The target is the DUF4115 domain-containing protein from Chromobacteriaceae, and the binder is a nanobody; each chain is numbered sequentially as shown.

Target sequence: MADAASGHIQLNAQQAAWISVIDATGKKLQYGTLEAGSSKELTGTPPFQLKIGNAAQVQLSFNGQPVALTDKIRGTTAKIELK

Starting binder sequence, the first baseline: QVQLVESGGGLVQAGDSLRLSCAASGRTDSIYAEAWFRQAPGKEREFVAAILWSTGITYYADSVRGRFTISKDNAKNTVNLRMNSLKSEDTAIYYCAARTLSSLFNAKKDEYYDYWGQGTQVTVSS

Predicted complex (target, then binder):
């Protein structure tokens, strides 16, 4: 049991979006394009470094809580750290 | 392990509204996502709408966006599809489907859904 050392990320793409998620150990939990309609759940070690293309079309949750991306968008891409 | 039963279908006029319900039983705590698909005679089954159980995130086919609303009632283990402004091209058998796996999937593709209801007929006359 290592729940205190792990985090859960949910990604949902309304339209195609490239997404990178790297956890604290350097593991690439997601690296590539999610298709429109995709739902993906990731587990890894926080903090996470996320880079989300087409970010207005992506919903992000961390440990069951929605994460707002609108104020993180520069151009079409959002960068966010989850910890 | 999960059983799904659709209800609410029927014959309506173009422009009418109709509400479909999908009642889930069995191991309903394992449901990750539920969706509605439809199949008209002679056509392939097509995606209509989906909802993720824990987050409430929804997906819609472009042909129904703005007219149909999918929602869930956790207390009753039901998922509803409210269909407004119905058109003759909405005539089809509507199927409720459920996915119990949380791994990567595409909510719009029927191949990712594990459990299916028997369907309910919706007929929209001109």
């Amino acid at each position: 049991m290592a729940d205190a050392a792990s985090g859960h990320i949910q990604l949902n793409a309304q339209q195609a979006a490239w997404i990178s998620v790297i956890d604290a150990t350097g593991k690439k939990l997601q690296y590539g394009t999610l298709e429109a309609g995709s739902s993906k759940e990731l587990t890894g070690t926080p903090p996470f470094q996320l880079k989300i293309g087409n970010a207005a079309q992506v919903q992000l949750s961390f440990n069951g809580q929605p994460v707002a991306l609108t104020d993180k968008i520069r151009g079409t891409t959002a960068k966010i750290e989850l910890k | 392990q999960v059983q799904l039963v659709e209800s609410g279908g029927g014959l309506v006029q173009a422009g009418d509204s109709l509400r479909l319900s999908c009642a889930a039983s069995g191991r309903t705590d394992s449901i990750y996502a539920e969706a509605w698909f439809r199949q008209a005679p002679g056509k392939e089954r097509e995606f209509v709408a989906a909802i993720l159980w824990s987050t409430g995130i929804t997906y819609y086919a472009d042909s129904v966006r703005g007219r149909f609303t999918i929602s869930k009632d956790n207390a009753k283990n039901t998922v509803n599809l409210r269909m407004n402004s119905l058109k003759s091209e909405d005539t089809a058998i509507y199927y409720c489907a459920a996915r119990t796996l949380s791994s990567l999937f595409n909510a719009k593709k029927d191949e990712y859904y594990d459990y299916w209801g028997q369907g309910t007929q919706v007929t929209v006359s001109s």

Nothing here is measured: the complex structures are computed, and each verdict on binding rests on how good the predicted interface looks.

## Variant 1: position 106

Problem. Is predicted binding impaired by N to G at position 106 of the binder?

Solution. Yes, impaired. N106 sits in CDR3, where its side chain H-bonds to the backbone of the target's A36 and packs against G37. The G106 variant gives no pose that can be trusted, so its new contacts are unknown. A likely reason is that glycine has no side chain to supply either contact. The baseline keeps N106.

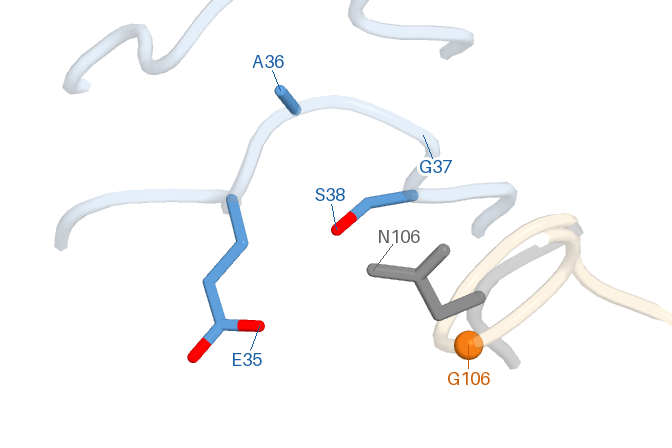
N to G at position 106, laid onto the earlier design's pose, with the old side chain gray, the new one orange and target residues E35, A36, G37 and S38 blue. Only one of the repeated predictions is pictured each time, with dashes for its possible hydrogen bonds; the discussion ignores those that don't recur across predictions.

## Variant 2: position 52

Problem. What is the expected affinity change for the L to V variant at position 52?

Solution. A decrease. L52, in CDR2, only grazes the target's Q10, N12 and S39, and with V52 the model no longer settles on a reliable complex. Valine is also hydrophobic but smaller, so it may fill the space less well. Contacts this light explain little of the loss. L52 stays in the baseline.

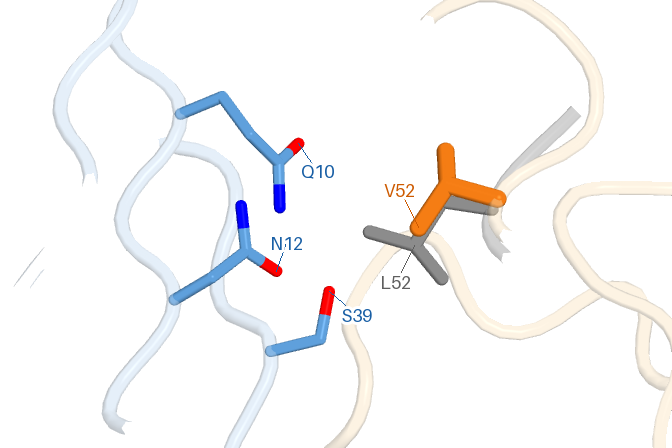
L to V at position 52, laid onto the earlier design's pose, with target residues Q10, N12 and S39.

## Variant 3: positions 102 and 106

Problem. Is the pair S to H at position 102 and N to H at position 106 a gain-of-affinity substitution?

Solution. No, it reduces predicted affinity. Both residues are in CDR3. In the baseline, S102 H-bonds to the target's E41, while N106 H-bonds to the backbone of A36 and packs on G37. Neither histidine can be placed with confidence. Histidine is polar but bulkier than serine or asparagine, and size may be the difficulty. The two changes come together, so the loss cannot be assigned to either one. Neither is kept.

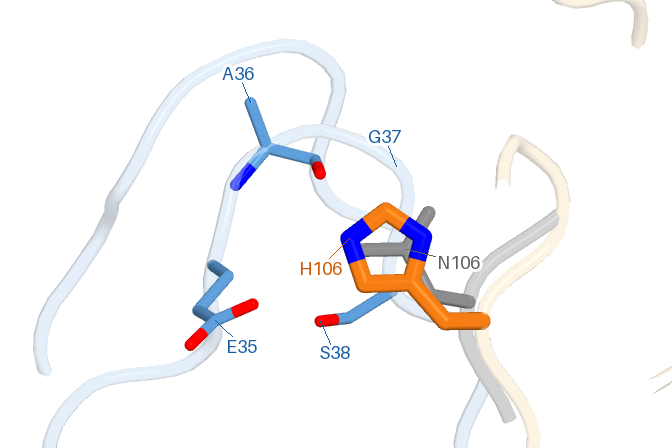
N to H at position 106, laid onto the earlier design's pose, with target residues E35, A36, G37 and S38.

## Variant 4: position 104

Problem. Determine whether the L to D variant at position 104 retains, exceeds, or falls short of the predicted binding of the baseline.

Solution. It exceeds it, by a large margin. L104, in CDR3, packs on the target's K40. D104 still packs there and adds a side-chain H-bond to the backbone of E41, although S102 loses its own H-bond to E41. Aspartate's negative charge probably suits the positively charged K40 better than a greasy leucine does. The new baseline carries D104.

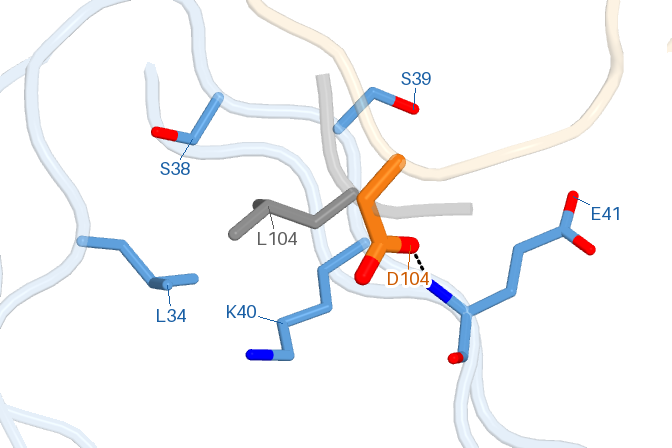
L to D at position 104, with target residues L34, S38, S39, K40 and E41.

## Variant 5: position 105

Problem. Classify the effect of F to R at position 105 on predicted interface affinity: enhancing, neutral, or detrimental?

Solution. Detrimental, and strongly so. F105, in CDR3, pairs backbone to backbone with the target's S39 and packs its ring on the same residue. R105 yields no dependable complex. One plausible reason is that arginine swaps a hydrophobic ring for a long, charged chain. The baseline keeps F105.

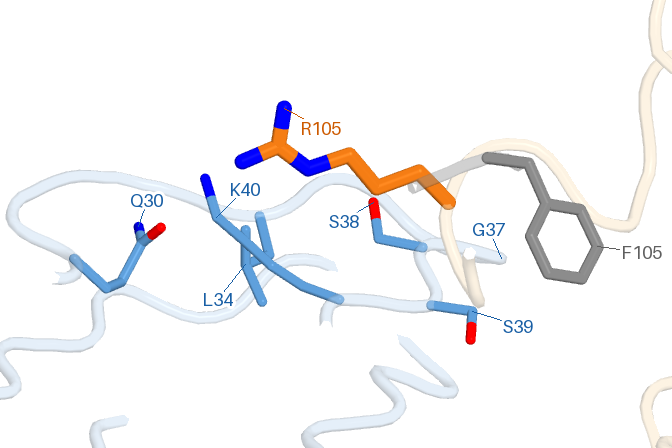
F to R at position 105, laid onto the earlier design's pose, with target residues Q30, L34, G37, S38, S39 and K40.

## Variant 6: positions 105 and 106

Problem. Is predicted binding impaired by F to R at position 105 together with N to G at position 106?

Solution. Yes, severely. The baseline's F105 pairs with and packs on the target's S39. Its neighbor N106 now H-bonds to E35 as well as to the backbone of A36, and packs on G37. The model cannot place the double variant reliably. Losing the ring and the amide side chain together plausibly removes both sets of contacts. Each change also lowers predicted binding when made alone, but this pair does not show how the loss divides. Both original residues stay.

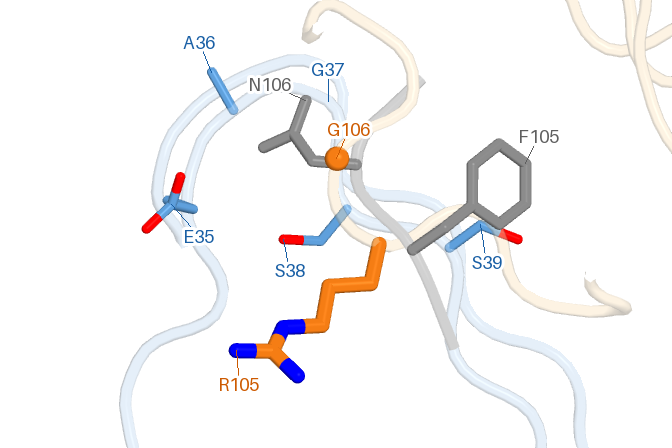
F to R at position 105 and N to G at position 106, laid onto the earlier design's pose, with target residues E35, A36, G37, S38 and S39.

## Variant 7: position 57

Problem. What is the expected affinity change for the I to R variant at position 57?

Solution. A large decrease. I57, in CDR2, packs on the target's N12 and Q59. With R57 no credible pose emerges. Arginine is longer and charged, which may not suit a spot where a compact hydrophobic side chain rests against the target. I57 remains.

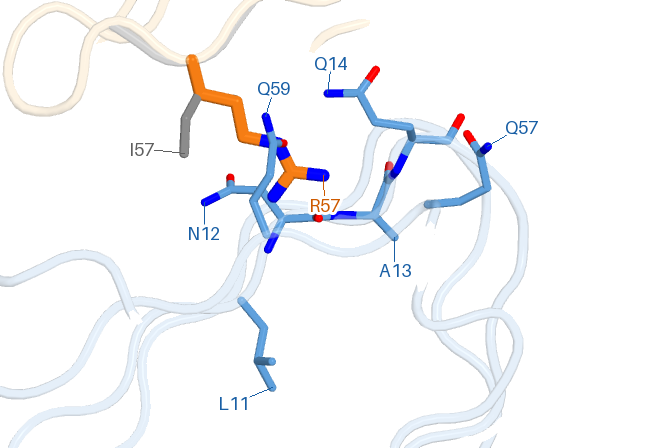
I to R at position 57, laid onto the earlier design's pose, with target residues L11, N12, A13, Q14, Q57 and Q59.

## Variant 8: positions 57 and 59

Problem. Is the pair I to S at position 57 and Y to S at position 59 a gain-of-affinity substitution?

Solution. No, it reduces predicted affinity greatly. Both positions are in CDR2. I57 packs on the target's N12 and Q59, while Y59 H-bonds to N12 and to the backbone of S38 and packs on Q14 and G37. The predicted complex becomes unreliable with both serines in place. Serine is small, so much of the packing surface is probably lost. The pair does not reveal which change costs more. The baseline is unchanged.

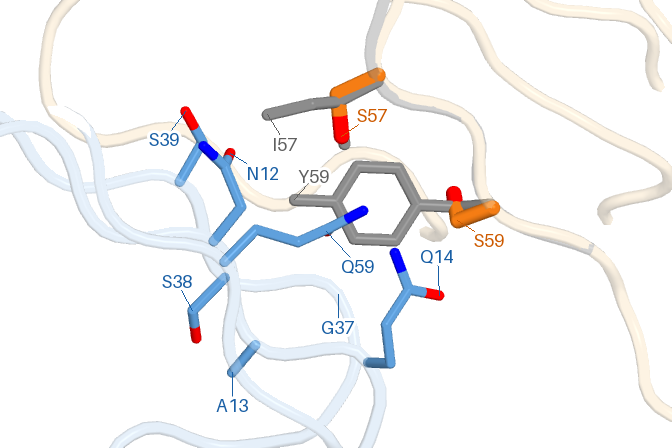
I to S at position 57 and Y to S at position 59, laid onto the earlier design's pose, with target residues N12, A13, Q14, G37, S38, S39 and Q59.

## Variant 9: position 106

Problem. Determine whether the N to F variant at position 106 retains, exceeds, or falls short of the predicted binding of the baseline.

Solution. It falls far short of it. N106 H-bonds to the target's E35 and to the backbone of A36, and packs on G37. F106 leaves the model without a convincing pose. Phenylalanine is large and its side chain cannot H-bond as asparagine's does, which may be why it fits poorly. N106 stays.

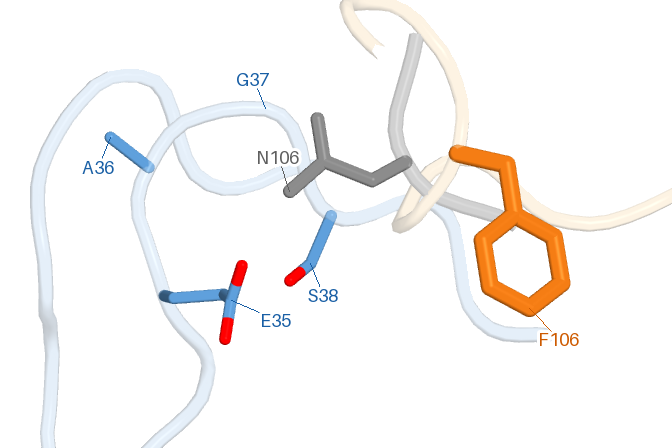
N to F at position 106, laid onto the earlier design's pose, with target residues E35, A36, G37 and S38.

## Variant 10: position 59

Problem. Classify the effect of Y to T at position 59 on predicted interface affinity: enhancing, neutral, or detrimental?

Solution. Detrimental, by a large margin. Y59 H-bonds to the target's N12 and to the backbone of S38, and packs on Q14 and G37. T59 gives no trustworthy complex. Threonine keeps a hydroxyl but has no aromatic ring, which suggests that the ring matters here. The baseline retains Y59.

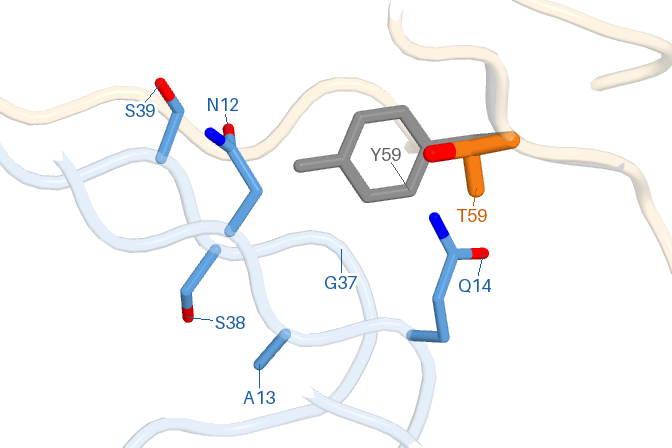
Y to T at position 59, laid onto the earlier design's pose, with target residues N12, A13, Q14, G37, S38 and S39.

## Variant 11: position 59

Problem. Is predicted binding impaired by Y to W at position 59?

Solution. Not at all; it is enhanced. Y59's H-bonds to the target's N12 and the backbone of S38 disappear. In their place, W59 packs on N12, Q14, G37 and S39 and H-bonds to the backbone of A13. Tryptophan's larger aromatic surface probably makes up for the lost hydroxyl. W59 joins D104 in the baseline.

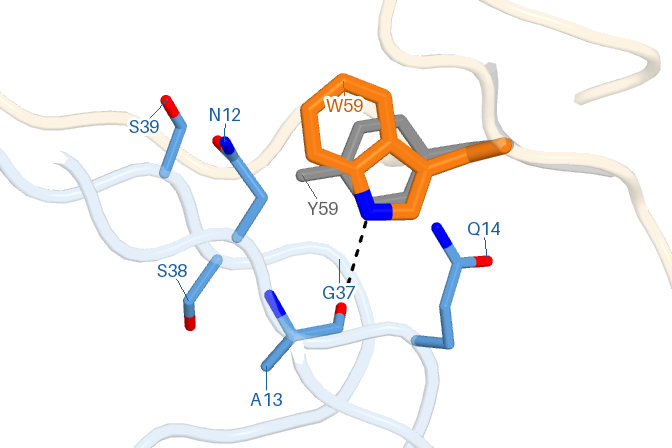
Y to W at position 59, with target residues N12, A13, Q14, G37, S38 and S39.

## Variant 12: positions 32 and 102

Problem. What is the expected affinity change for the variant with Y to R at position 32 and S to K at position 102?

Solution. An increase. In the baseline, Y32 in CDR1 H-bonds to the target's E41, and S102 in CDR3 touches E41 only lightly. After the change, neither R32 nor K102 holds a steady contact with the target, so the contacts do not explain the gain. Two positive charges near the negative E41 may help from a distance, but that is a guess. The pair is carried forward together, with credit unassigned.

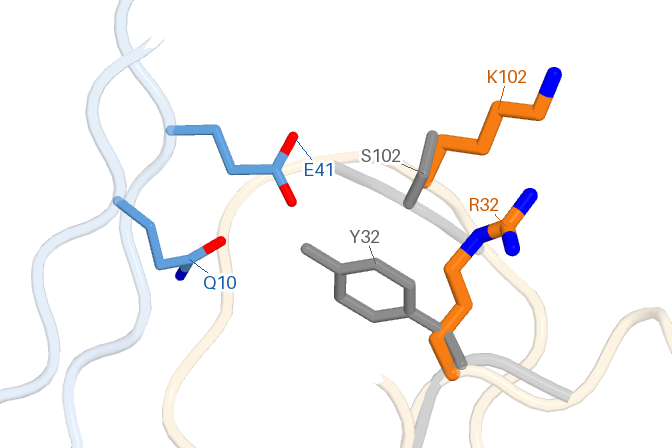
Y to R at position 32 and S to K at position 102, with target residues Q10 and E41.

## Variant 13: positions 59 and 104

Problem. Is the pair W to Y at position 59 and D to L at position 104 a gain-of-affinity substitution?

Solution. No, it reduces predicted affinity greatly. The pair restores the starting residues at both positions. W59 packs on the target's N12, Q14 and G37 and H-bonds to the backbone of A13; D104 packs on K40, forms a salt bridge with it, and H-bonds to the backbone of E41. Without them the model finds no solid pose. Losing aromatic surface and a negative charge together plausibly accounts for this, though the shares are unknown. W59 and D104 stay.

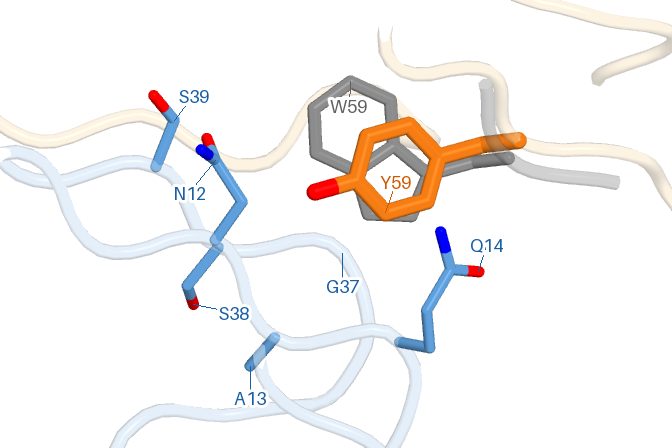
W to Y at position 59, with target residues N12, A13, Q14, G37, S38 and S39.

## Variant 14: position 109

Problem. Determine whether the K to A variant at position 109 retains, exceeds, or falls short of the predicted binding of the baseline.

Solution. It falls short of it. K109, in CDR3, forms a salt bridge with the target's E35, and A109 makes no lasting contact. Alanine is uncharged, so the loss of that charge pairing is the likely reason. K109 stays.

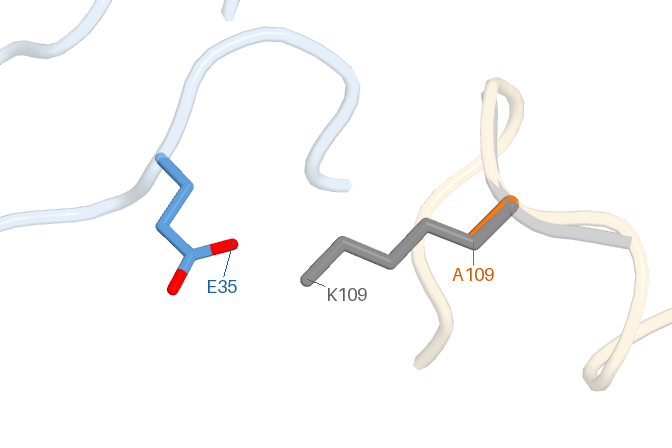
K to A at position 109, with target residue E35.

## Variant 15: position 108

Problem. Classify the effect of K to H at position 108 on predicted interface affinity: enhancing, neutral, or detrimental?

Solution. Neutral. K108, in CDR3, packs on the target's G37; H108 packs on G37 and also on A36. The packing survives the exchange, which probably explains why little changes. The baseline keeps K108.

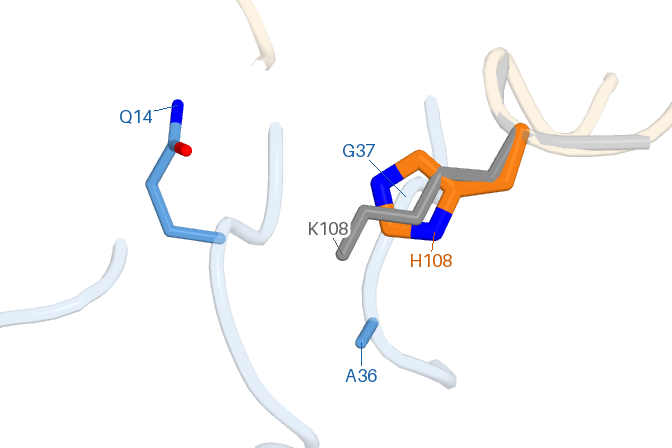
K to H at position 108, with target residues Q14, A36 and G37.

## Variant 16: position 99

Problem. Is predicted binding impaired by R to K at position 99?

Solution. No, it is preserved. R99 lies in CDR3 but has no steady contact with the target, and neither does K99. Both side chains are positively charged, so a small effect is unsurprising. R99 remains in the baseline.

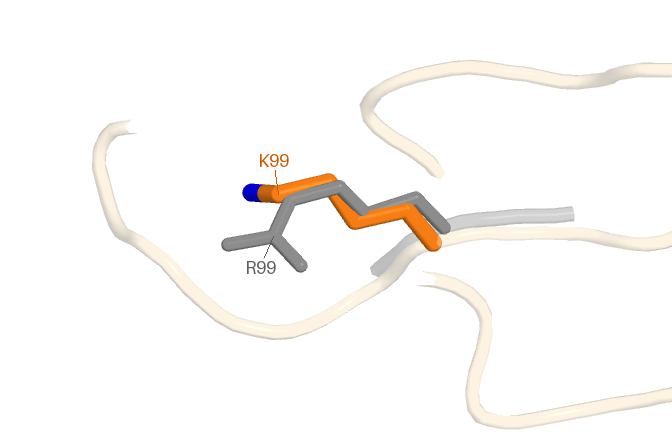
R to K at position 99, with no target residue close enough to be drawn.

## Variant 17: position 106

Problem. What is the expected affinity change for the N to D variant at position 106?

Solution. A large decrease. N106 H-bonds to the backbone of the target's A36 and packs on G37, whereas D106 brings no pose worth trusting. Aspartate is close to asparagine in size but negatively charged, and repulsion from nearby E35 may be the problem. N106 is kept.

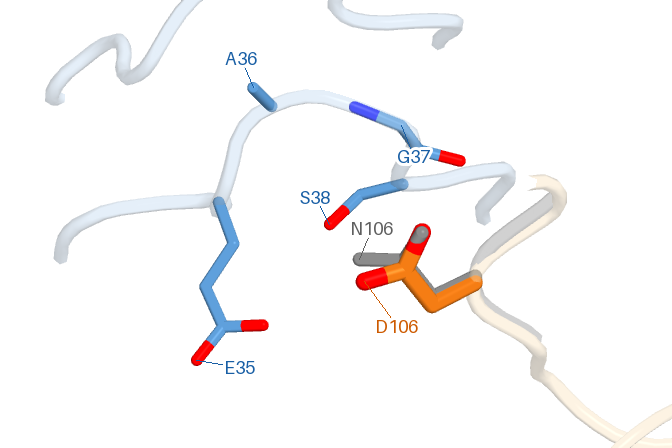
N to D at position 106, laid onto the earlier design's pose, with target residues E35, A36, G37 and S38.

## Variant 18: position 105

Problem. Is F to Y at position 105 a gain-of-affinity substitution?

Solution. No, it reduces predicted affinity greatly. Yet Y105 keeps both of F105's contacts, the backbone pairing with the target's S39 and the packing on it. The contacts therefore do not explain the loss. Tyrosine differs only by an added hydroxyl, which may be unwelcome here. F105 stays.

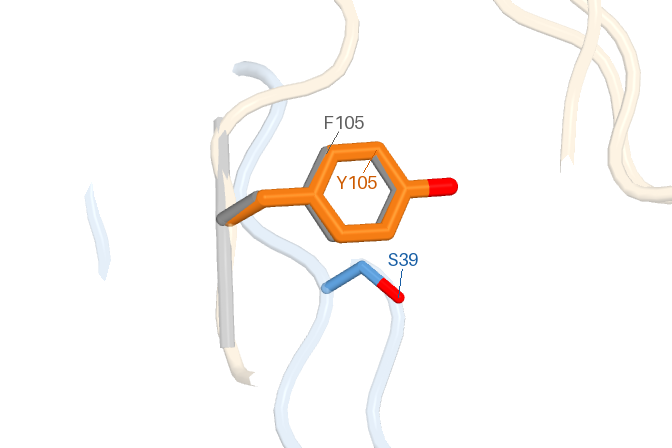
F to Y at position 105, with target residue S39.

## The final design

The best design overall is the baseline left by variant 12, with R32, W59, K102 and D104. It is predicted to bind far better than the start, through a confidently modelled interface.

Final binder sequence: QVQLVESGGGLVQAGDSLRLSCAASGRTDSIRAEAWFRQAPGKEREFVAAILWSTGITWYADSVRGRFTISKDNAKNTVNLRMNSLKSEDTAIYYCAARTLKSDFNAKKDEYYDYWGQGTQVTVSS

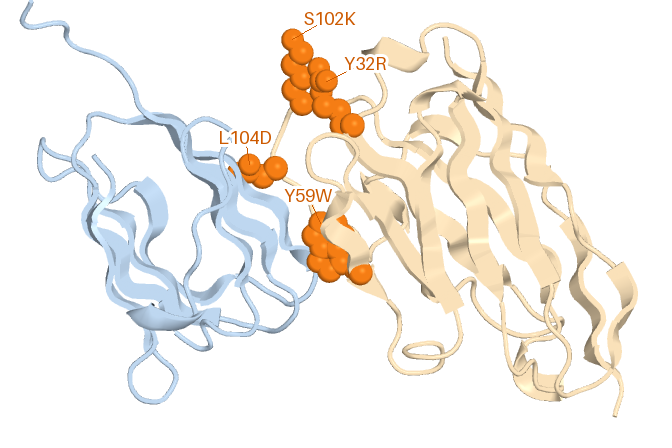
The whole final complex, target pale blue and binder pale orange, with the side chains that differ from the start as orange spheres.

## What this target wants from a binder

The predictions favor a CDR3 that runs along the target's E35 to E41 stretch, supported by CDR2 packing near N12, Q14 and Q59.

At position 59 they favor a large aromatic side chain: W is better than Y, and T fails. Position 57 appears to want a compact hydrophobic residue, since R fails; S fails too, but only alongside a change at 59. L at position 52 is preferred to V, for reasons the contacts leave unclear.

In CDR3, a negative charge at position 104 suits K40, and a positive one at 109 suits E35. Position 105 calls for F itself; both R and Y are predicted to be costly. Position 106 calls for N: G, F and D each lower predicted binding, and H does so when paired with a change at 102. T58 and A107 contribute backbone H-bonds, to Q14 and G37, but are never varied.

Positive charges at 32 and 102 accompany a predicted gain, but only as a pair and without steady contacts, so that lesson is tentative. Positions 99 and 108 tolerate the one exchange tried at each.

The things to avoid, then, are small side chains at 59, charge at 57 or 105, and any tested replacement of N106.